The binder covers a mostly helical surface of a DUF465 domain-containing protein, where alanines, methionines and a tyrosine lie between acidic and basic patches.

Target sequence: MPDQDQADIRLTLARLRQEHEDYDAAINAMIQTSCDALRIQRMKKKKLAVKDKMTQIEDQVIPDIIA

Starting minibinder, 81 residues: HLSPRERARLLRERSEEIAEKWRRGDPEARREIRRLRRLAGLSRDVAEDLIEMMEEEPSPEGAVRFFRDFMEDKIREIERQ

All structures here are computer models, and every effect on binding is predicted from them rather than measured. Swaps are always in the binder, and each variant is built on and compared with the working design, the best so far.

## Variant 1: position 53

The swap is methionine 53 to leucine, in helix 3, where methionine rests against the target's Met30. The variant is predicted to bind much more weakly. Leu53 only grazes target Arg42, the binder shifts, and its Glu57 loses a salt bridge to target Arg39. In this sequence context, branched leucine seems to fit less readily than flexible methionine.

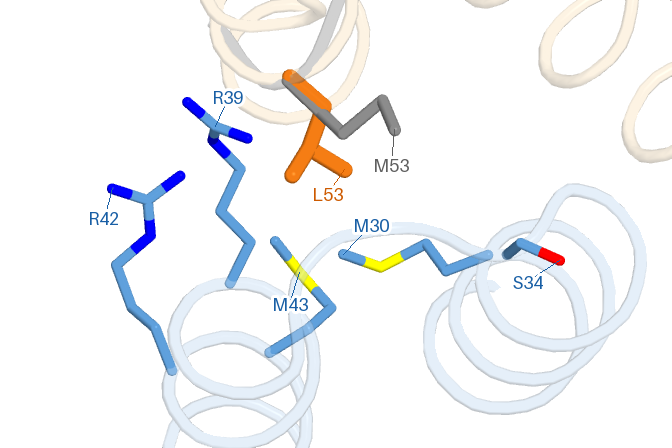
Methionine 53 (gray) to leucine (orange), with target Met30, Arg39 and Arg42 in blue. These views use one predicted model apiece and draw its polar contacts as dashes; some don't hold up in repeat predictions, and the text doesn't count them.

## Variant 2: position 49

Aspartate 49 to glutamate lengthens a helix 3 residue that hydrogen-bonds to target Tyr23, touches target Met43 and forms a salt bridge with target Lys46. Predicted binding is far weaker, and no reliable binding arrangement emerges. Since the charge is unchanged, reach probably matters.

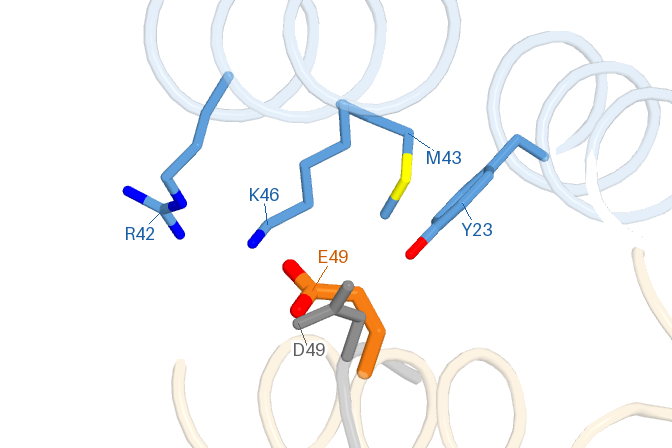
Aspartate 49 to glutamate, beside target Tyr23, Met43 and Lys46.

## Variant 3: positions 57, 73, 74

Glutamate 57 to aspartate, in a loop, accompanies aspartate 73 to proline and lysine 74 to proline in helix 4. The originals respectively pair with the target's Arg39, brush its Ala25 and pair with its Asp22. This combination is expected to bind much more weakly. Its placement is uncertain, plausibly because consecutive prolines break the helix.

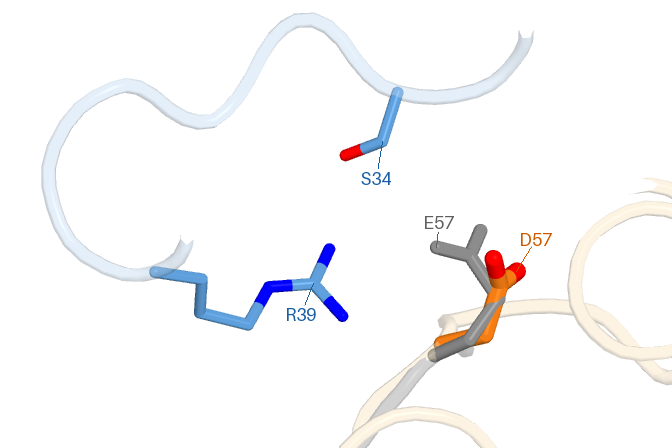
Glutamate 57 to aspartate near target Arg39, overlaid on the working design's pose.

## Variant 4: position 66

Phenylalanine 66 to isoleucine replaces a helix 4 ring lying across target Ala26, Ala29 and Met30. Modelled binding weakens sharply. Ile66 makes no lasting contact, and the binder's Leu42 and Glu56 lose their packing too. The small alanines probably leave room that takes a large side chain to fill.

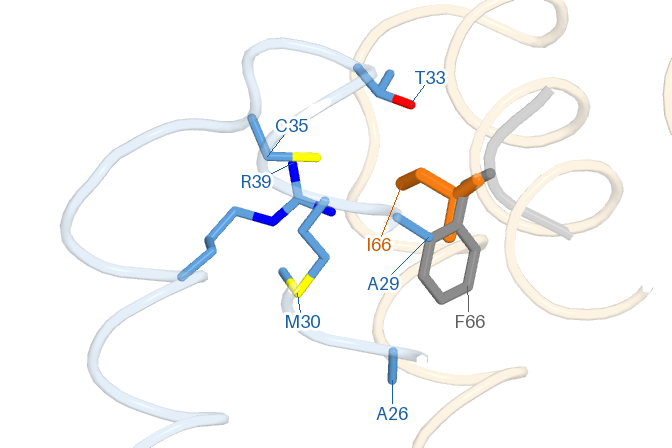
Phenylalanine 66 to isoleucine, with target Ala26, Ala29 and Met30.

## Variant 5: positions 49, 66, 69

Aspartate 49 to arginine alters the partner of target Lys46, while phenylalanine 66 to aspartate and aspartate 69 to histidine alter helix 4 residues touching target Ala29. Much weaker binding is predicted, with no dependable pose. Arginine may repel the lysine, and Asp66 would bring charge to a nonpolar patch.

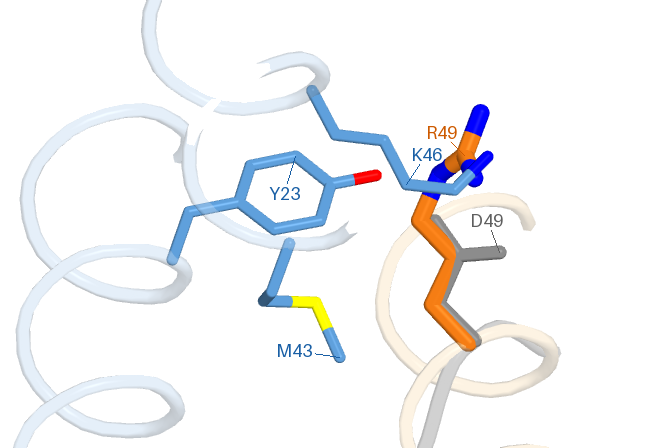
Aspartate 49 to arginine near target Tyr23 and Lys46, overlaid on the working design's pose.

## Variant 6: positions 45, 53, 73

This variant combines aspartate 45 to valine, methionine 53 to leucine and aspartate 73 to isoleucine. Asp45, in helix 3, sits near the like-charged target Glu19; Met53 touches target Met30; Asp73 skims target Ala25. The variant is predicted to bind more tightly and becomes the working design.

Val45 grazes target Glu19 and Tyr23, Ile73 settles against target Ala25, and Leu53 now meets target Met30, Arg39 and Met43. Binder Glu56 trades packing for a backbone hydrogen bond with target Arg39, while binder Asp49 and Glu77 lose contacts with target Met43 and Gln18, respectively. Less repulsion and more nonpolar contact may explain the gain, though no single swap can be credited. Leu53, unfavorable alone, apparently depends on its companions.

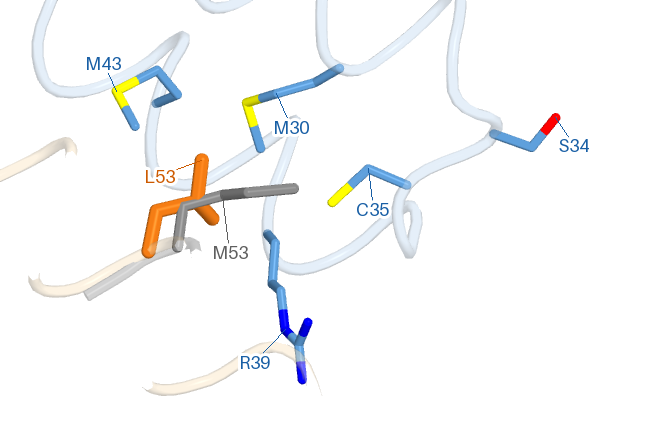
Methionine 53 to leucine, with target Met30, Arg39 and Met43.

## Variant 7: positions 42, 46, 74

Leucine 42 to phenylalanine, valine 46 to isoleucine and lysine 74 to glutamate all change neighbors of target Asp22. Leu42 lies in a loop, and Val46, in helix 3, also touches target Glu19 and Tyr23. Computed binding is far weaker, with no clear placement. Larger residues may crowd the site, and Glu74 would turn attraction into repulsion.

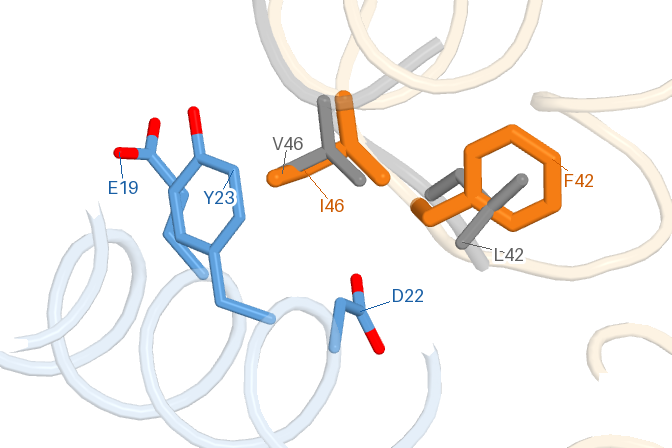
Valine 46 to isoleucine and leucine 42 to phenylalanine near target Asp22, overlaid on the working design's pose.

## Variant 8: positions 46, 53, 74

Valine 46 to proline, leucine 53 to tyrosine and lysine 74 to glutamine change residues touching target Tyr23, Met30 and Asp22, respectively. The result is predicted to bind much more weakly, and its contacts are uncertain. Proline may distort helix 3, tyrosine may be too bulky, and glutamine cannot form a salt bridge.

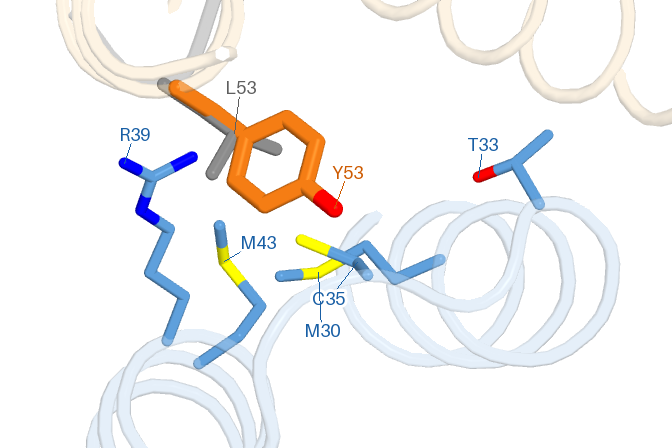
Leucine 53 to tyrosine near target Met30 and Met43, overlaid on the working design's pose.

## Variant 9: positions 42, 45, 70

Leucine 42 to asparagine and valine 45 to isoleucine, beside the target's Asp22 and Glu19, join phenylalanine 70 to glutamine, where a helix 4 ring covers target Ala25 and Ala26. Predicted affinity falls steeply. No trustworthy pose remains, perhaps because two nonpolar contact residues become polar.

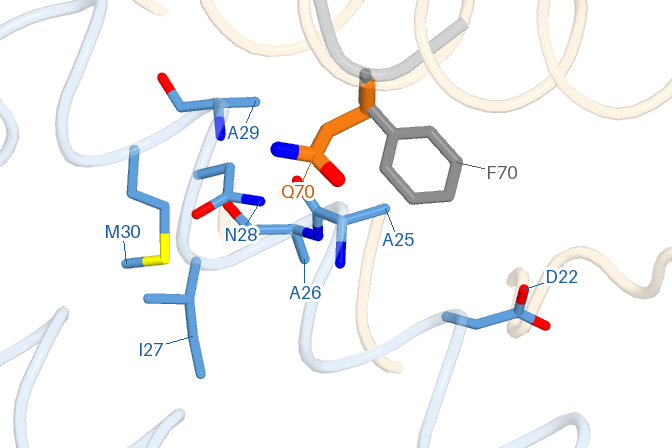
Phenylalanine 70 to glutamine near target Ala25 and Ala26, overlaid on the working design's pose.

## Variant 10: positions 41, 46, 50

The swaps are glycine 41 to alanine, valine 46 to leucine and leucine 50 to methionine. Loop residue Gly41 skims target Gln18 and Asp22, Val46 presses against target Tyr23, and Leu50 in helix 3 brushes target Ala26. Binding is expected to be much weaker. Without a reliable pose, crowding around position 46 is only a guess.

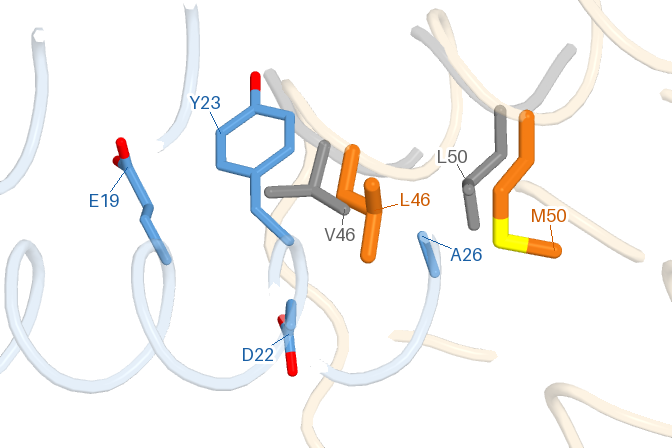
Valine 46 to leucine and leucine 50 to methionine, with target Asp22, Tyr23 and Ala26.

## Variant 11: positions 66, 69, 74

Phenylalanine 66 to isoleucine, aspartate 69 to glutamine and lysine 74 to proline alter helix 4's contacts with target Ala29 and Asp22. The prediction is far weaker binding, without a settled arrangement. Ile66 was costly alone, and proline removes a charge and may bend the helix.

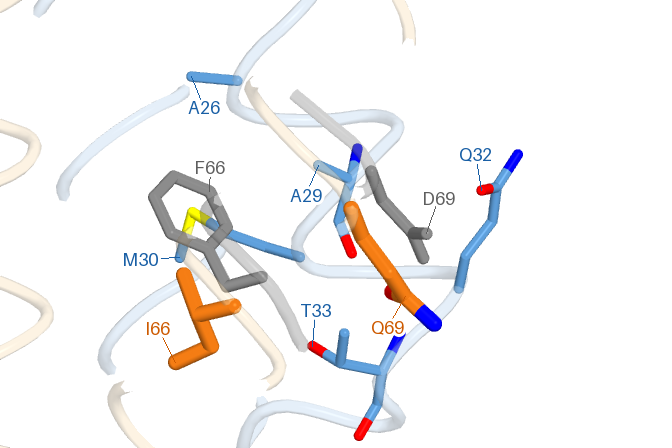
Phenylalanine 66 to isoleucine and aspartate 69 to glutamine, with target Ala29 and Met30.

## Variant 12: position 26

Aspartate 26 to glutamate changes a loop residue with no stable target contact. Predicted binding is about the same, so the swap is not kept. Glu26 also finds no partner, which likely explains this.

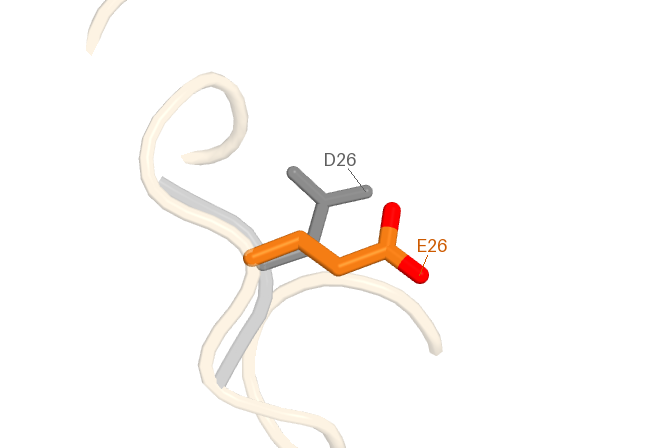
Aspartate 26 to glutamate, with no target residue nearby.

## Variant 13: positions 53, 57, 66

Leucine 53 to threonine and phenylalanine 66 to aspartate change neighbors of target Met30, while glutamate 57 to aspartate shortens a partner of target Arg39. This variant is predicted to bind much more weakly and cannot be placed reliably. Lost nonpolar cover over the methionine is a plausible cause.

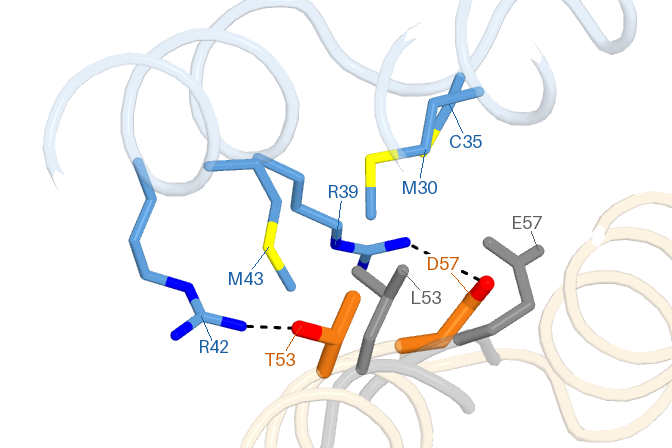
Leucine 53 to threonine and glutamate 57 to aspartate, with target Met30 and Arg39.

## Variant 14: position 57

Glutamate 57 to leucine replaces the loop residue salt-bridged to target Arg39. Tighter binding is predicted, and this becomes the working design. Leu57 only brushes target Cys35 and Arg39, but binder Glu56 now forms a salt bridge with that arginine, and binder Lys74 adds packing against target Asp22. The benefit may be indirect, with a neighbor taking over the charge pairing.

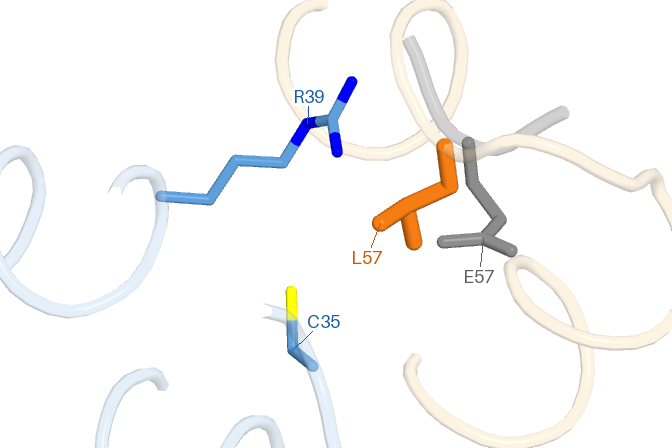
Glutamate 57 to leucine, beside target Cys35 and Arg39.

## Variant 15: position 69

Aspartate 69 to alanine trims a side chain touching target Ala29 and Thr33. Modelled binding hardly changes, and Asp69 stays. Ala69 still meets target Ala29, and binder Leu57 gains packing against target Cys35, so the acid seems dispensable.

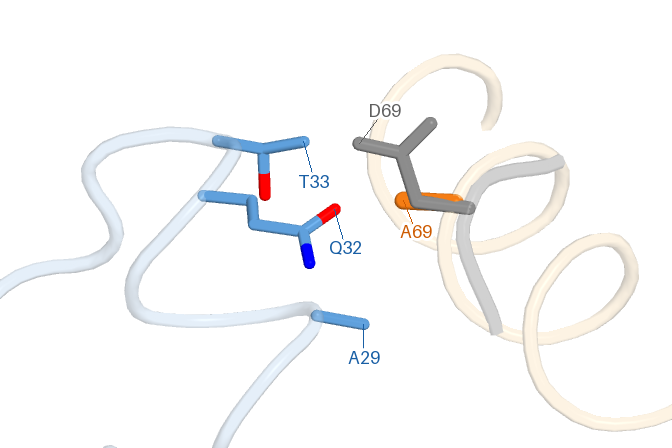
Aspartate 69 to alanine, with target Ala29 and Thr33.

## Variant 16: position 35

Arginine 35 to glutamate reverses a charge in helix 2, off the interface. Predicted affinity holds level, and the working design stands. Glu35 likewise makes no lasting contact, probably being too distant.

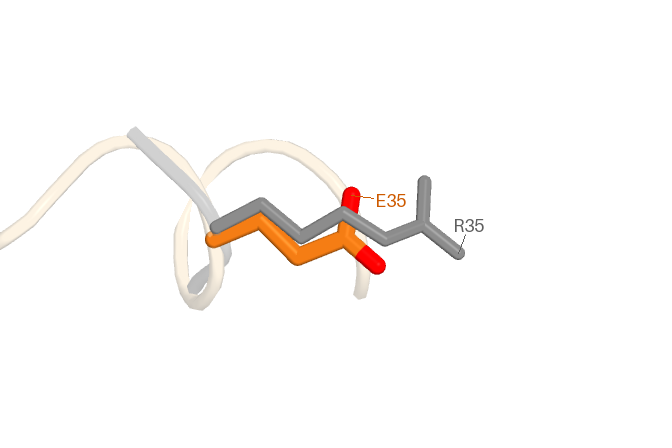
Arginine 35 to glutamate, with no target residue in range.

## Variant 17: position 13

Glutamate 13 to arginine changes a helix 1 residue without a regular target partner. The variant is expected to bind about as tightly and is set aside. Arginine apparently cannot reach the target either.

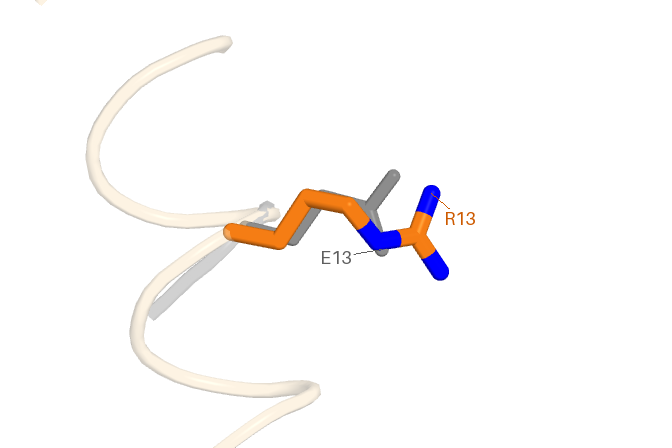
Glutamate 13 to arginine, with no target residue close by.

## Variant 18: position 5

Arginine 5 to glutamate, also in helix 1, involves no persistent contact. Computed binding is essentially unchanged, so Arg5 remains. Glutamate gains no partner, suggesting that charge here matters little.

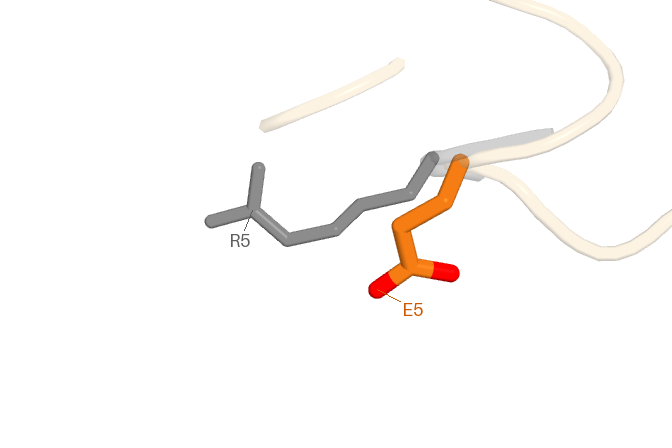
Arginine 5 to glutamate, away from target residues.

## Variant 19: position 60

Proline 60 to alanine falls early in helix 4, without a steady hold on the target. Predicted binding is similar, and the swap is dropped. Ala60 stays off the interface; binder Lys74 loses its packing against target Asp22, for no evident reason.

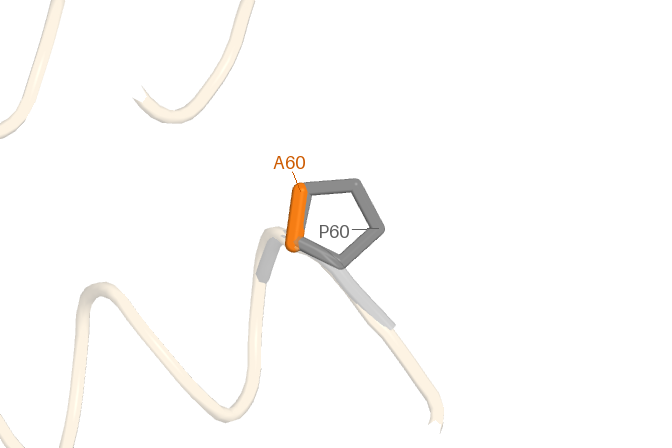
Proline 60 to alanine, with no target residue near enough to show.

## What this target wants

The best design is variant 14, predicted to bind far more tightly than the start. It carries aspartate 45 to valine, methionine 53 to leucine, glutamate 57 to leucine and aspartate 73 to isoleucine.

Final sequence: HLSPRERARLLRERSEEIAEKWRRGDPEARREIRRLRRLAGLSRVVAEDLIELMEELPSPEGAVRFFRDFMEIKIREIERQ

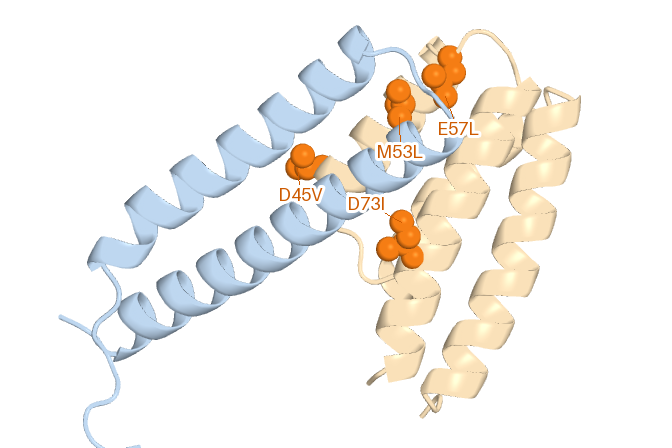
The final complex, with the target pale blue, the binder pale orange and the changed side chains as orange spheres.

The predictions favor a nonpolar center on binder helices 3 and 4: Phe66, Phe70 and Ile73 over the target's alanines, and Leu53 against its methionines. Leu53 is favored alongside Val45 and Ile73, but not alone. Leucine is also preferred to glutamate at loop position 57.

Around this center, the models retain matched polar partners: binder Ser43 with target Glu19, short Asp49 with target Tyr23 and Lys46, Glu56 with target Arg39 and Arg42, and Lys74 with target Asp22. Binder Leu42 and compact Val46 fit against the acidic patch.

The predictions argue against lengthening binder Asp49 or removing the Phe66 ring. Combined swaps suggest, less certainly, avoiding prolines within the contacting helices, larger residues at 46, polar residues in the center and loss of the positive charge at 74. Swaps away from the interface bring no predicted gain.